Antibody mutations at the surface of a universal stress protein

The target is the universal stress protein of Desulfomonile tiedjei: MGKRVLVAVDLHSAPEASITYGIELAARIKAPLSLIAISSSRPQGKSAARLSSSKNIDTVEDKWMDRAAAESQQKAVNLEIFVASGRFLDELIRFVRSQPTIHFIVMAAKDGSKFTSALGRLREEFDGEILLVEKAGKVTRVSDLYVQSSLWENSA

The starting antibody Fv, with VH and VL each numbered sequentially, is: VH: EVQLVESGGGLVQPGGSLRLSCAASGFTFSYLSAHWVRQAPGKGLEWVASIDVSDGNTYYADSVKGRFTISADTSKNTAYLQMNSLRAEDTAVYYCARDDIEYVFFPAFYYWGQGTLVTVSS VL: DIQMTQSPSSLSASVGDRVTITCRASQSIGDNLAWYQQKPGKAPKLLIYSASSLQSGVPSRFSGSRSGTDFTLTISSLQPEDFATYYCQQLDTRGSITATFGQGTKVEIK

Structure prediction before any mutation:
């Protein structure tokens, strides 16, 4: 049953809006939630590591992870946290390919042609819904038309 | 642009049946919910039925419970309302409405169709 | 069952007037209230969600507020295109889905 919600964040600057939205979506559709935190400041590892009950990340990352766990528990959402190292979109695509139950990807919206190009690649590799969350909380669903429009605008 | 288009309305005798359809275009069918709302001539809006697409659960106003059945076909991006044992008081314009996954925190009917008229008369 | 009591049922106003429409829930609904505008022969259109949040494309002269179970839609300076019927609605999709509309308020030109 493929309806798992995946929130993808930068390990060192996790956007709380993406996490909060992902939890609410998972609660609303009664789906499990996975959170993948990706560190681009470390060499690429072999695969994402599941974060168990023991913590092996510094205080800043522990703070937002603790909030995510508390919010998920309050909403009766089953949360799993994964940590990976490498380029953000590369690691995200690799994780999604390894996890066929994922149907929703939630991540922060970013500016620039590099992000837009990588988003196009993700759109081609993933059947499910891709949802971009801005800092102010606005959520945009990514369609093929959205990607083409963004490439056009960024090329100008 | 997102559009909802209802069809299947018409004239029917009391005790008869009709099936309404609501086809969505301009986005992939939502994984949240679909709704039917009716409005009798000169009257206000009345919620009729909802389906939660995430689990298939259905919910009905007391006035239609046992007579109406809401369903959805996500592959066709279409919601349906099967109306049985129709009565004169079911005469109304029937609207379909949808929520929006982008507004999961703030449930509301973000999208509405144009409505289809159902007349139940001898 | 949650009842939504909307008042007034109708009002007459002139262009430029400040218009206030109220809606009272029979029990606490938090901010789970929306406001819709409907013109004759047309489908309703969402104006306000979550009690006070303005839908995209809706003019800033529309605003919503809540005090307890009392909800208010305000049009700060009525325009010719604002003559319509307005409905409040509670909608809860957490758990069971329930929805209830108020009776409507018809705003007419004086």
């Amino acid at each position: 049953m493929g309806k798992r919600v995946l929130v993808a964040v930068d390990l060192h600057s996790a956007p709380e809006a993406s996490i909060t939205y992902g939890i609410e979506l998972a609660a609303r559709i009664k789906a499990p939630l996975s959170l993948i935190a990706i560190s681009s400041s470390r060499p690429q590892g072999k695969s994402a590591a599941r974060l168990s009950s023991s913590k092996n990340i510094d205080t800043v990352e522990d703070k937002w992870m603790d909030r995510a766990a508390a919010e998920s528990q309050q909403k009766a959402v089953n949360l799993e946290i994964f940590v990976a190292s490498g380029r953000f979109l590369d690691e995200l695509i690799r994780f999604v390919r390894s996890q066929p139950t994922i149907h929703f990807i939630v991540m922060a919206a970013k500016d620039g042609s590099k992000f837009t190009s990588a988003l196009g690649r993700l759109r081609e590799e993933f059947d499910g819904e891709i949802l971009l969350v801005e800092k102010a909380g606005k959520v945009t669903r990514v369609s093929d038309l959205y990607v083409q429009s963004s490439l056009w605008e960024n090329s100008a | 642009e997102v559009q909802l288009v209802e069809s299947g309305g018409g004239l029917v005798q009391p005790g008869g049946s009709l099936r309404l359809s609501c086809a969505a275009s301009g986005f992939t069918f939502s994984y949240l919910s679909a709704h039917w709302v009716r409005q009798a001539p000169g009257k206000g809006l009345e919620w009729v039925a909802s389906i939660d697409v995430s689990d298939g659960n259905t919910y009905y106003a007391d006035s239609v419970k046992g007579r109406f059945t809401i369903s959805a076909d996500t592959s066709k991006n279409t919601a349906y309302l099967q109306m049985n044992s129709l009565r004169a008081e079911d005469t109304a314009v029937y609207y379909c409405a949808r929520d929006d996954i982008e507004y999961v925190f703030f449930p509301a009917f973000y999208y509405w169709g144009q409505g289809t008229l159902v007349t139940v008369s001898s | 069952d949650i009842q939504m009591t909307q008042s007034p049922s109708s009002l007459s106003a002139s262009v430029g007037d400040r218009v206030t429409i109220t809606c009272r829930a029979s029990q606490s609904i938090g901010d789970n209230l929306a406001w819709y505008q409907q013109k004759p022969g047309k489908a309703p259109k969402l104006l306000i969600y979550s009690a006070s949040s303005l839908q995209s494309g809706v003019p800033s002269r529309f605003s919503g507020s809540r005090s307890g179970t009392d909800f208010t839609l305000t049009i700060s300076s009525l325009q010719p295109e604002d003559f319509a019927t307005y409905y409040c609605q509670q909608l809860d999709t957490r758990g069971s889905i329930t929805a209830t509309f108020g009776q409507g308020t018809k705003v007419e030109i004086k």

No design here has been made or tested; all structures and binding effects are computed predictions.

Problem. Does VH Leu32→Ile favour predicted binding or disfavour it?

Solution. It disfavours it. Both side chains at this CDR-H1 position touch target Arg28, and isoleucine also reaches target Ile29. However, the backbone hydrogen bond to Arg28 disappears, and VH Glu102 leaves target Val139. A new bond from VL Thr93 to Arg28 apparently fails to compensate. The starting design remains the reference, meaning the best so far.

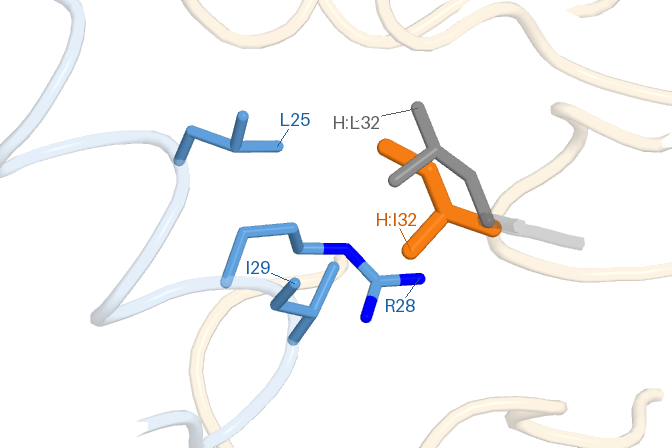
VH Leu32→Ile, old side chain gray and new orange, beside target Leu25, Arg28 and Ile29 in blue. These views use one predicted model apiece and draw its polar contacts as dashes; the description keeps to bonds found in a majority of the models.

Problem. Explain whether the VH Thr28→Lys/Ile101→Leu variant gains or loses predicted affinity compared with the reference.

Solution. It loses predicted affinity. In CDR-H1, threonine only grazes target Glu129, whereas lysine forms a salt bridge with target Asp127 but approaches the positive Arg123. In CDR-H3, leucine keeps isoleucine's contacts and adds Glu129. Charge repulsion or altered side-chain shape could be responsible.

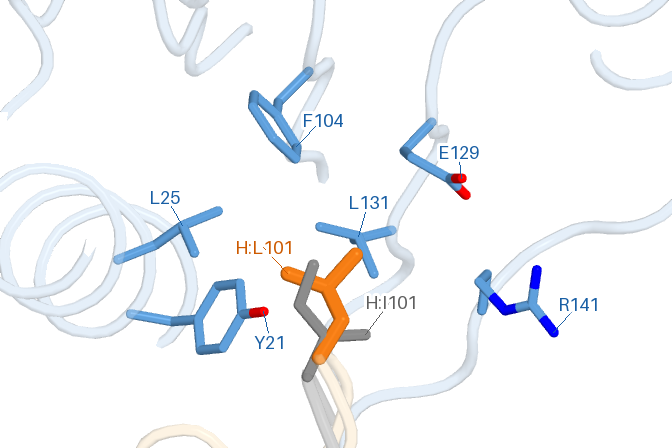
VH Ile101→Leu among target Tyr21, Leu25, Phe104, Glu129 and Leu131.

Problem. Is it true that VH Ile101→Phe would leave binding unaffected?

Solution. No, predicted binding drops sharply. Isoleucine lies against the target's hydrophobic Leu25, Phe104 and Leu131, with its backbone hydrogen-bonded to Tyr21. The variant cannot be placed reliably on the target, so a poor fit for the larger ring is only an inference.

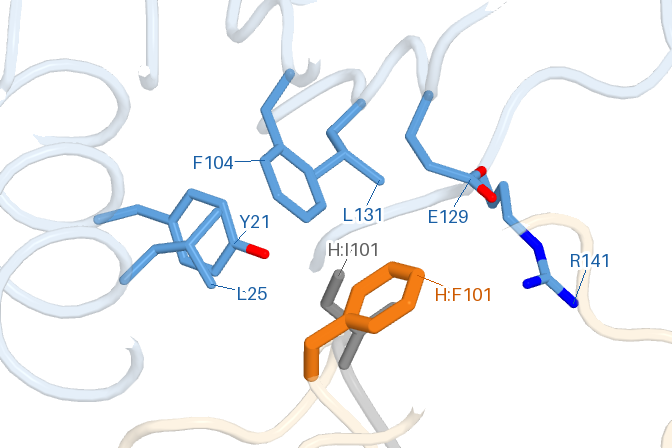
VH Ile101→Phe with target Tyr21, Leu25, Phe104 and Leu131.

Problem. Assess whether the VH Asp55→Tyr variant is likely to gain or lose affinity.

Solution. It is expected to lose affinity. This CDR-H2 aspartate forms a salt bridge with target Lys30. Tyrosine touches that lysine and bonds to the backbone of target Ala27, but carries no charge. VH Asp52 also loses its bridge to Lys30, suggesting that the new contacts cannot replace the charge pairing.

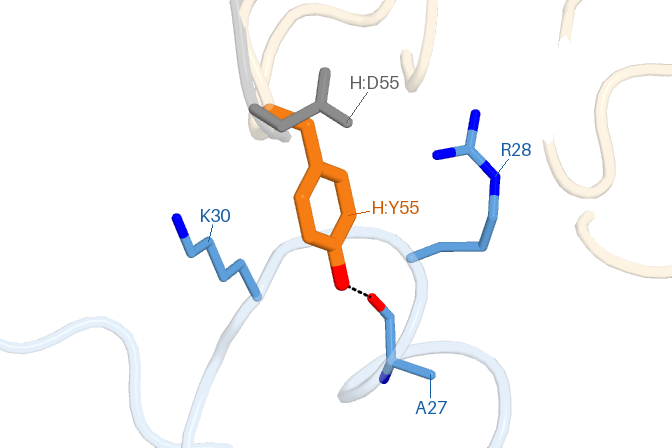
VH Asp55→Tyr near target Ala27, Arg28 and Lys30, with the old binder overlaid on the new pose.

Problem. Does VH Tyr31→Leu favour predicted binding or disfavour it?

Solution. Neither, it seems. Tyrosine in CDR-H1 rests against target Phe104 and Glu129, while leucine finds no lasting partner. A new salt bridge between VH Asp100 and target Arg141 may offset the loss. The reference is unchanged.

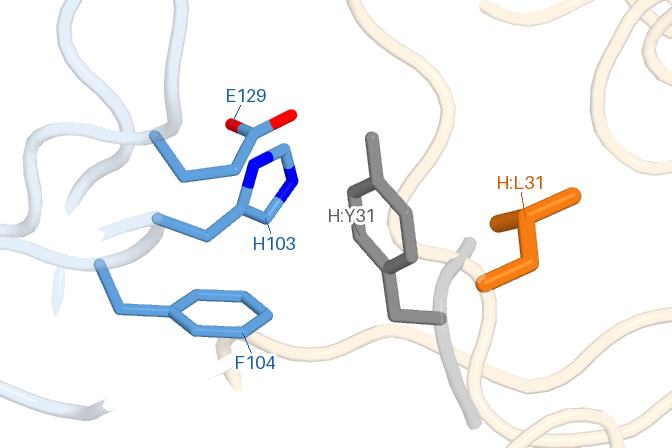
VH Tyr31→Leu beside target His103, Phe104 and Glu129.

Problem. Explain whether the VH Asp99→Glu variant gains or loses affinity compared with the reference.

Solution. It gains predicted affinity and becomes the reference. Either acid at this CDR-H3 position forms a salt bridge with target Arg28, so the contacts alone do not explain the gain. Glutamate's extra methylene may let the charges meet with better geometry.

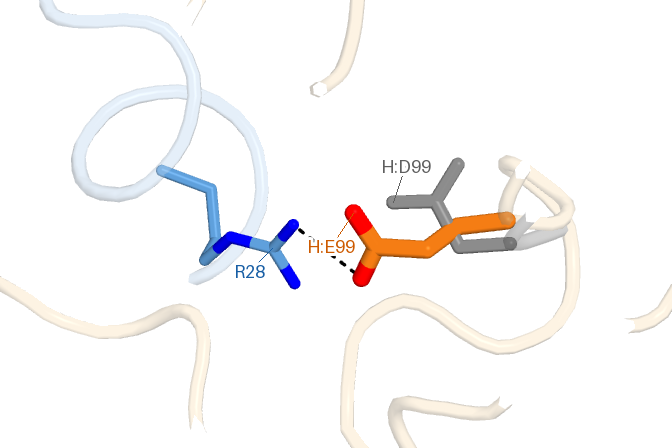
VH Asp99→Glu with target Arg28.

Problem. Is it true that VH Tyr31→Leu/VH Glu99→Asp/VL Thr98→Val would leave binding unaffected?

Solution. No, binding is predicted to drop. Leucine gives up tyrosine's hydrogen bond to target His103 and its contacts with Phe104 and Glu129. Aspartate still pairs with target Arg28, and VL position 98, in CDR-L3, has no stable contact either way. Undoing the favourable glutamate plausibly contributes, though the effects are not separated here.

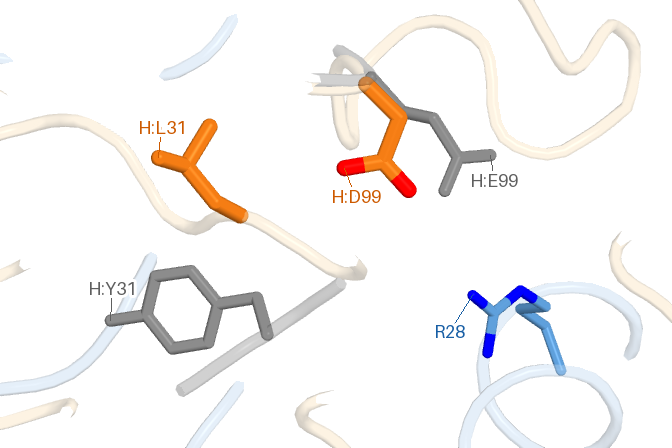
VH Tyr31→Leu/Glu99→Asp with target Arg28, the old binder overlaid on the new pose.

Problem. Assess whether the VH Tyr31→Gln/Ser54→Trp/Ile101→Glu variant is likely to gain or lose affinity.

Solution. A large loss is predicted, and no dependable bound structure emerges. Glutamine removes the ring beside target His103 and Phe104, tryptophan replaces a small CDR-H2 residue beside target Lys3, Ile29 and Lys30, and glutamate puts charge where isoleucine meets hydrophobic side chains. Any of these could hurt.

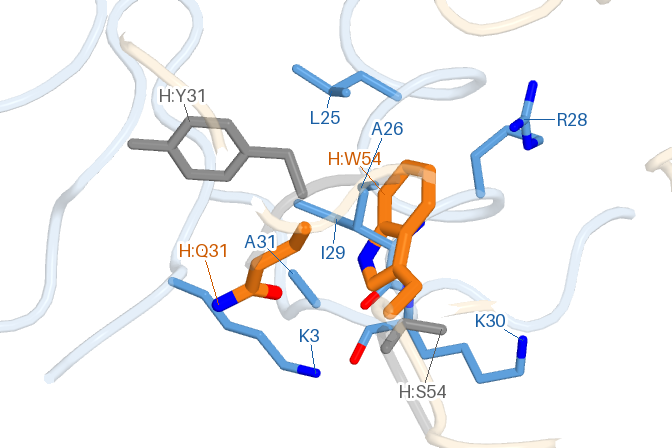
VH Tyr31→Gln/Ser54→Trp laid onto the earlier design's pose, near target Lys3, Ile29 and Lys30.

Problem. Does VH Thr28→Lys/Tyr31→Leu favour binding or disfavour it?

Solution. It favours predicted binding, and both mutations join Glu99 in the reference. Where threonine has no lasting contact, lysine bridges to target Asp127 and Asp144, despite nearby Arg123. Leucine keeps target Phe104 and trades His103 and Glu129 for Lys3 and Ile29. VH Phe29 gains contacts too, suggesting that CDR-H1 settles differently as a whole; neither mutation can take sole credit.

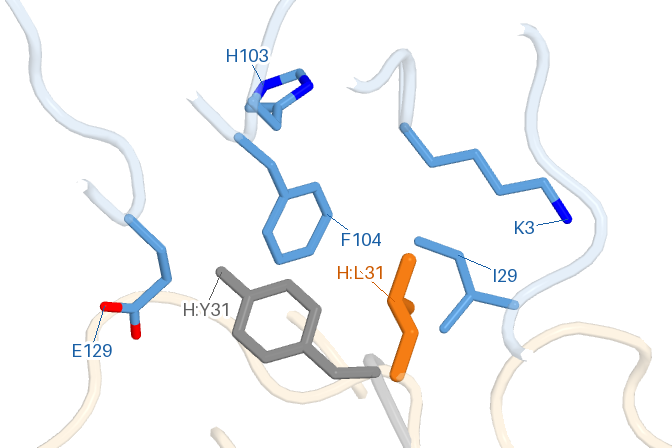
VH Tyr31→Leu among target Lys3, Ile29, His103, Phe104 and Glu129.

Problem. Explain whether the VH Ser54→Phe/Glu99→Trp/Ile101→Phe variant gains or loses affinity compared with the reference.

Solution. Its predicted affinity falls steeply. VH Phe54 still touches target Ile29 but lacks serine's backbone bond to Lys3. Tryptophan lies against target Arg28 without the salt bridge. VH Phe101 retains isoleucine's contacts here, so the ring can be accommodated, although it fares badly alone. Lost polar bonds and added bulk may both contribute.

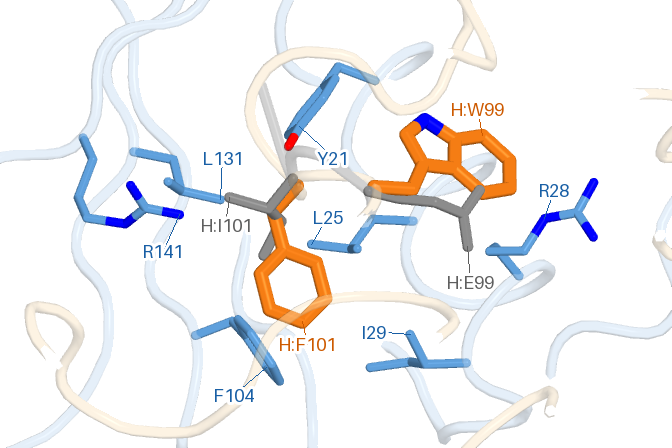
VH Glu99→Trp/Ile101→Phe with target Tyr21, Leu25, Arg28 and Phe104.

Problem. Is it true that VH Phe27→Ile/Ser33→Arg/Ser54→Ile would leave binding unaffected?

Solution. No, computed binding is far weaker. In the reference, VH Phe27 touches target Arg141, VH Ser33 in CDR-H1 hydrogen-bonds to target Arg28, and VH Ser54 sits against target Ile29. The new arginine might repel Arg28, but the variant's placement is too uncertain to establish a cause.

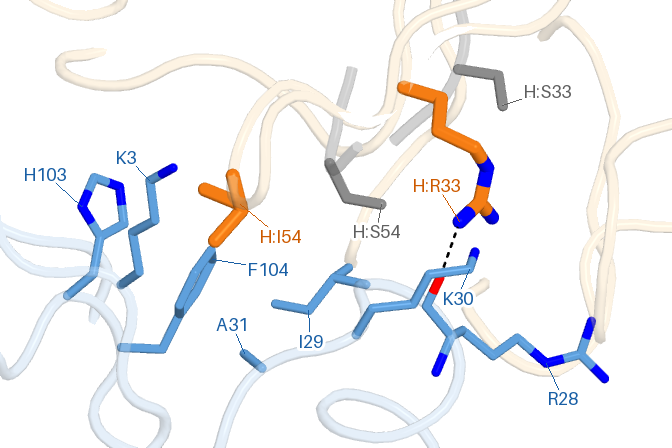
VH Ser33→Arg/Ser54→Ile near target Lys3, Arg28, Ile29 and Lys30.

Problem. Assess whether the VH Lys28→Trp/Glu99→Ile/Val104→Leu variant is likely to gain or lose affinity.

Solution. It is expected to lose a great deal. Tryptophan contacts target Glu129, Leu131 and Arg141 but forfeits lysine's salt bridges, and isoleucine only brushes target Arg28. In CDR-H3, leucine keeps valine's contacts with target Tyr21 and Leu25 but loses Glu24 and Arg28. Removing the charge pairs probably accounts for part of the loss.

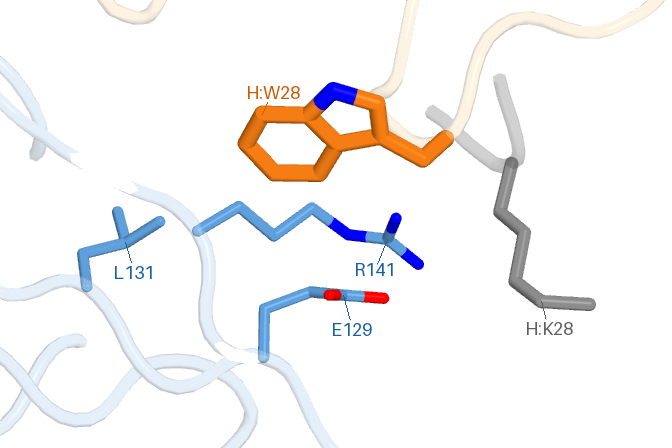
VH Lys28→Trp near target Glu129, Leu131 and Arg141, with the old binder overlaid on the new pose.

Problem. Does VL Arg94→Tyr favour binding or disfavour it?

Solution. It strongly disfavours predicted binding. Neither residue at this CDR-L3 position holds a persistent target contact, so the contacts leave the result unexplained. The arginine pairs with target Glu24 in an earlier reference, hinting that its charge may matter.

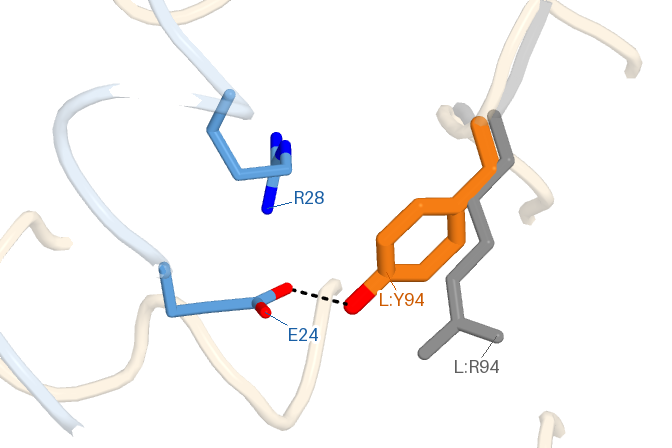
VL Arg94→Tyr with target Glu24 and Arg28.

Problem. Explain whether the VH Asp55→Asn/Glu102→Asn variant gains or loses affinity compared with the reference.

Solution. It loses heavily in predicted affinity, with no trustworthy binding arrangement. The aspartate pairs with target Lys30, while the CDR-H3 glutamate lies along target Val139, Thr140 and Arg141 and bonds to the Arg141 backbone. Neutralizing both acids and shortening one may loosen both attachments.

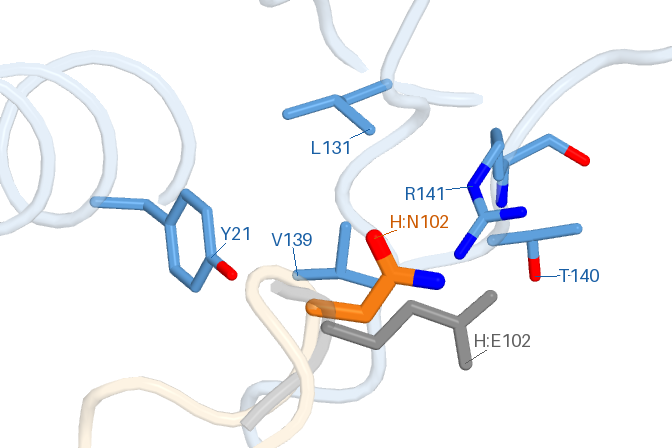
VH Glu102→Asn beside target Val139, Thr140 and Arg141.

Problem. Is it true that VH Lys28→Thr/Leu31→Tyr/Phe105→Leu would leave binding unaffected?

Solution. No, predicted binding rises, and this variant becomes the reference. Lysine's salt bridges go, while the restored tyrosine hydrogen-bonds to target His103 and Glu129. In CDR-H3, leucine keeps phenylalanine's contacts with target Tyr21 and Glu24 but drops Thr20. Only Leu105 distinguishes this design from the earlier VH Asp99→Glu reference, which it also surpasses, so that mutation appears beneficial. The smaller side chain may sit more comfortably on the target helix.

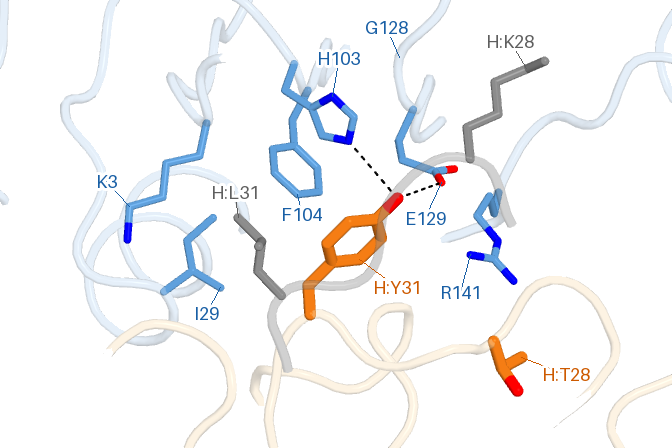
VH Lys28→Thr/Leu31→Tyr among target His103, Phe104, Glu129 and Arg141.

Problem. Assess whether the VH Tyr31→Arg variant is likely to gain or lose affinity.

Solution. A loss is predicted, so tyrosine stays. Arginine still touches target Phe104 but loses the hydrogen bonds to His103 and Glu129. It also brings a positive charge close to target Lys3, which probably adds repulsion.

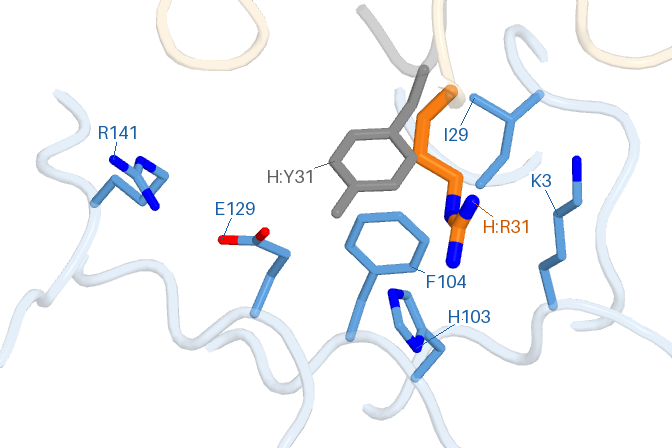
VH Tyr31→Arg near target Lys3, His103, Phe104 and Glu129.

The best design overall carries VH Asp99→Glu/Phe105→Leu, has a confidently modelled interface, and is predicted to bind far better than the start: VH: EVQLVESGGGLVQPGGSLRLSCAASGFTFSYLSAHWVRQAPGKGLEWVASIDVSDGNTYYADSVKGRFTISADTSKNTAYLQMNSLRAEDTAVYYCAREDIEYVLFPAFYYWGQGTLVTVSS VL: DIQMTQSPSSLSASVGDRVTITCRASQSIGDNLAWYQQKPGKAPKLLIYSASSLQSGVPSRFSGSRSGTDFTLTISSLQPEDFATYYCQQLDTRGSITATFGQGTKVEIK

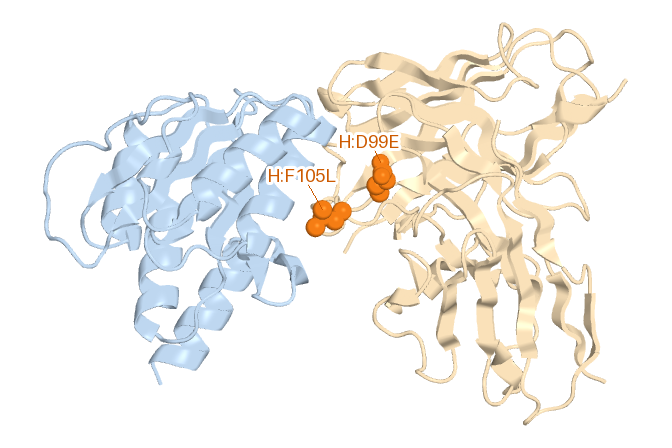
The final complex, target pale blue and binder pale orange, with side chains that differ from the start as orange spheres.

The predictions favour acids facing the target's basic residues: glutamate at VH 99 for Arg28, and aspartates at VH 52 and 55 for Lys30. Along the target helix bearing Tyr21, Glu24 and Leu25, they favour the aliphatic VH Ile101, Val104 and Leu105, with VH Glu102 reaching the strand at target Val139 to Arg141. VH Tyr31 suits target His103, Phe104 and Glu129, though leucine can serve there, notably alongside VH Lys28.

They also favour keeping VH Leu32 and VL Arg94 and, less certainly, the small VH Ser33 and Ser54, which are changed only in combinations. They argue against phenylalanine at VH 101, arginine at VH 31, and trading the salt bridges to target Arg28 and Lys30 for uncharged bulk.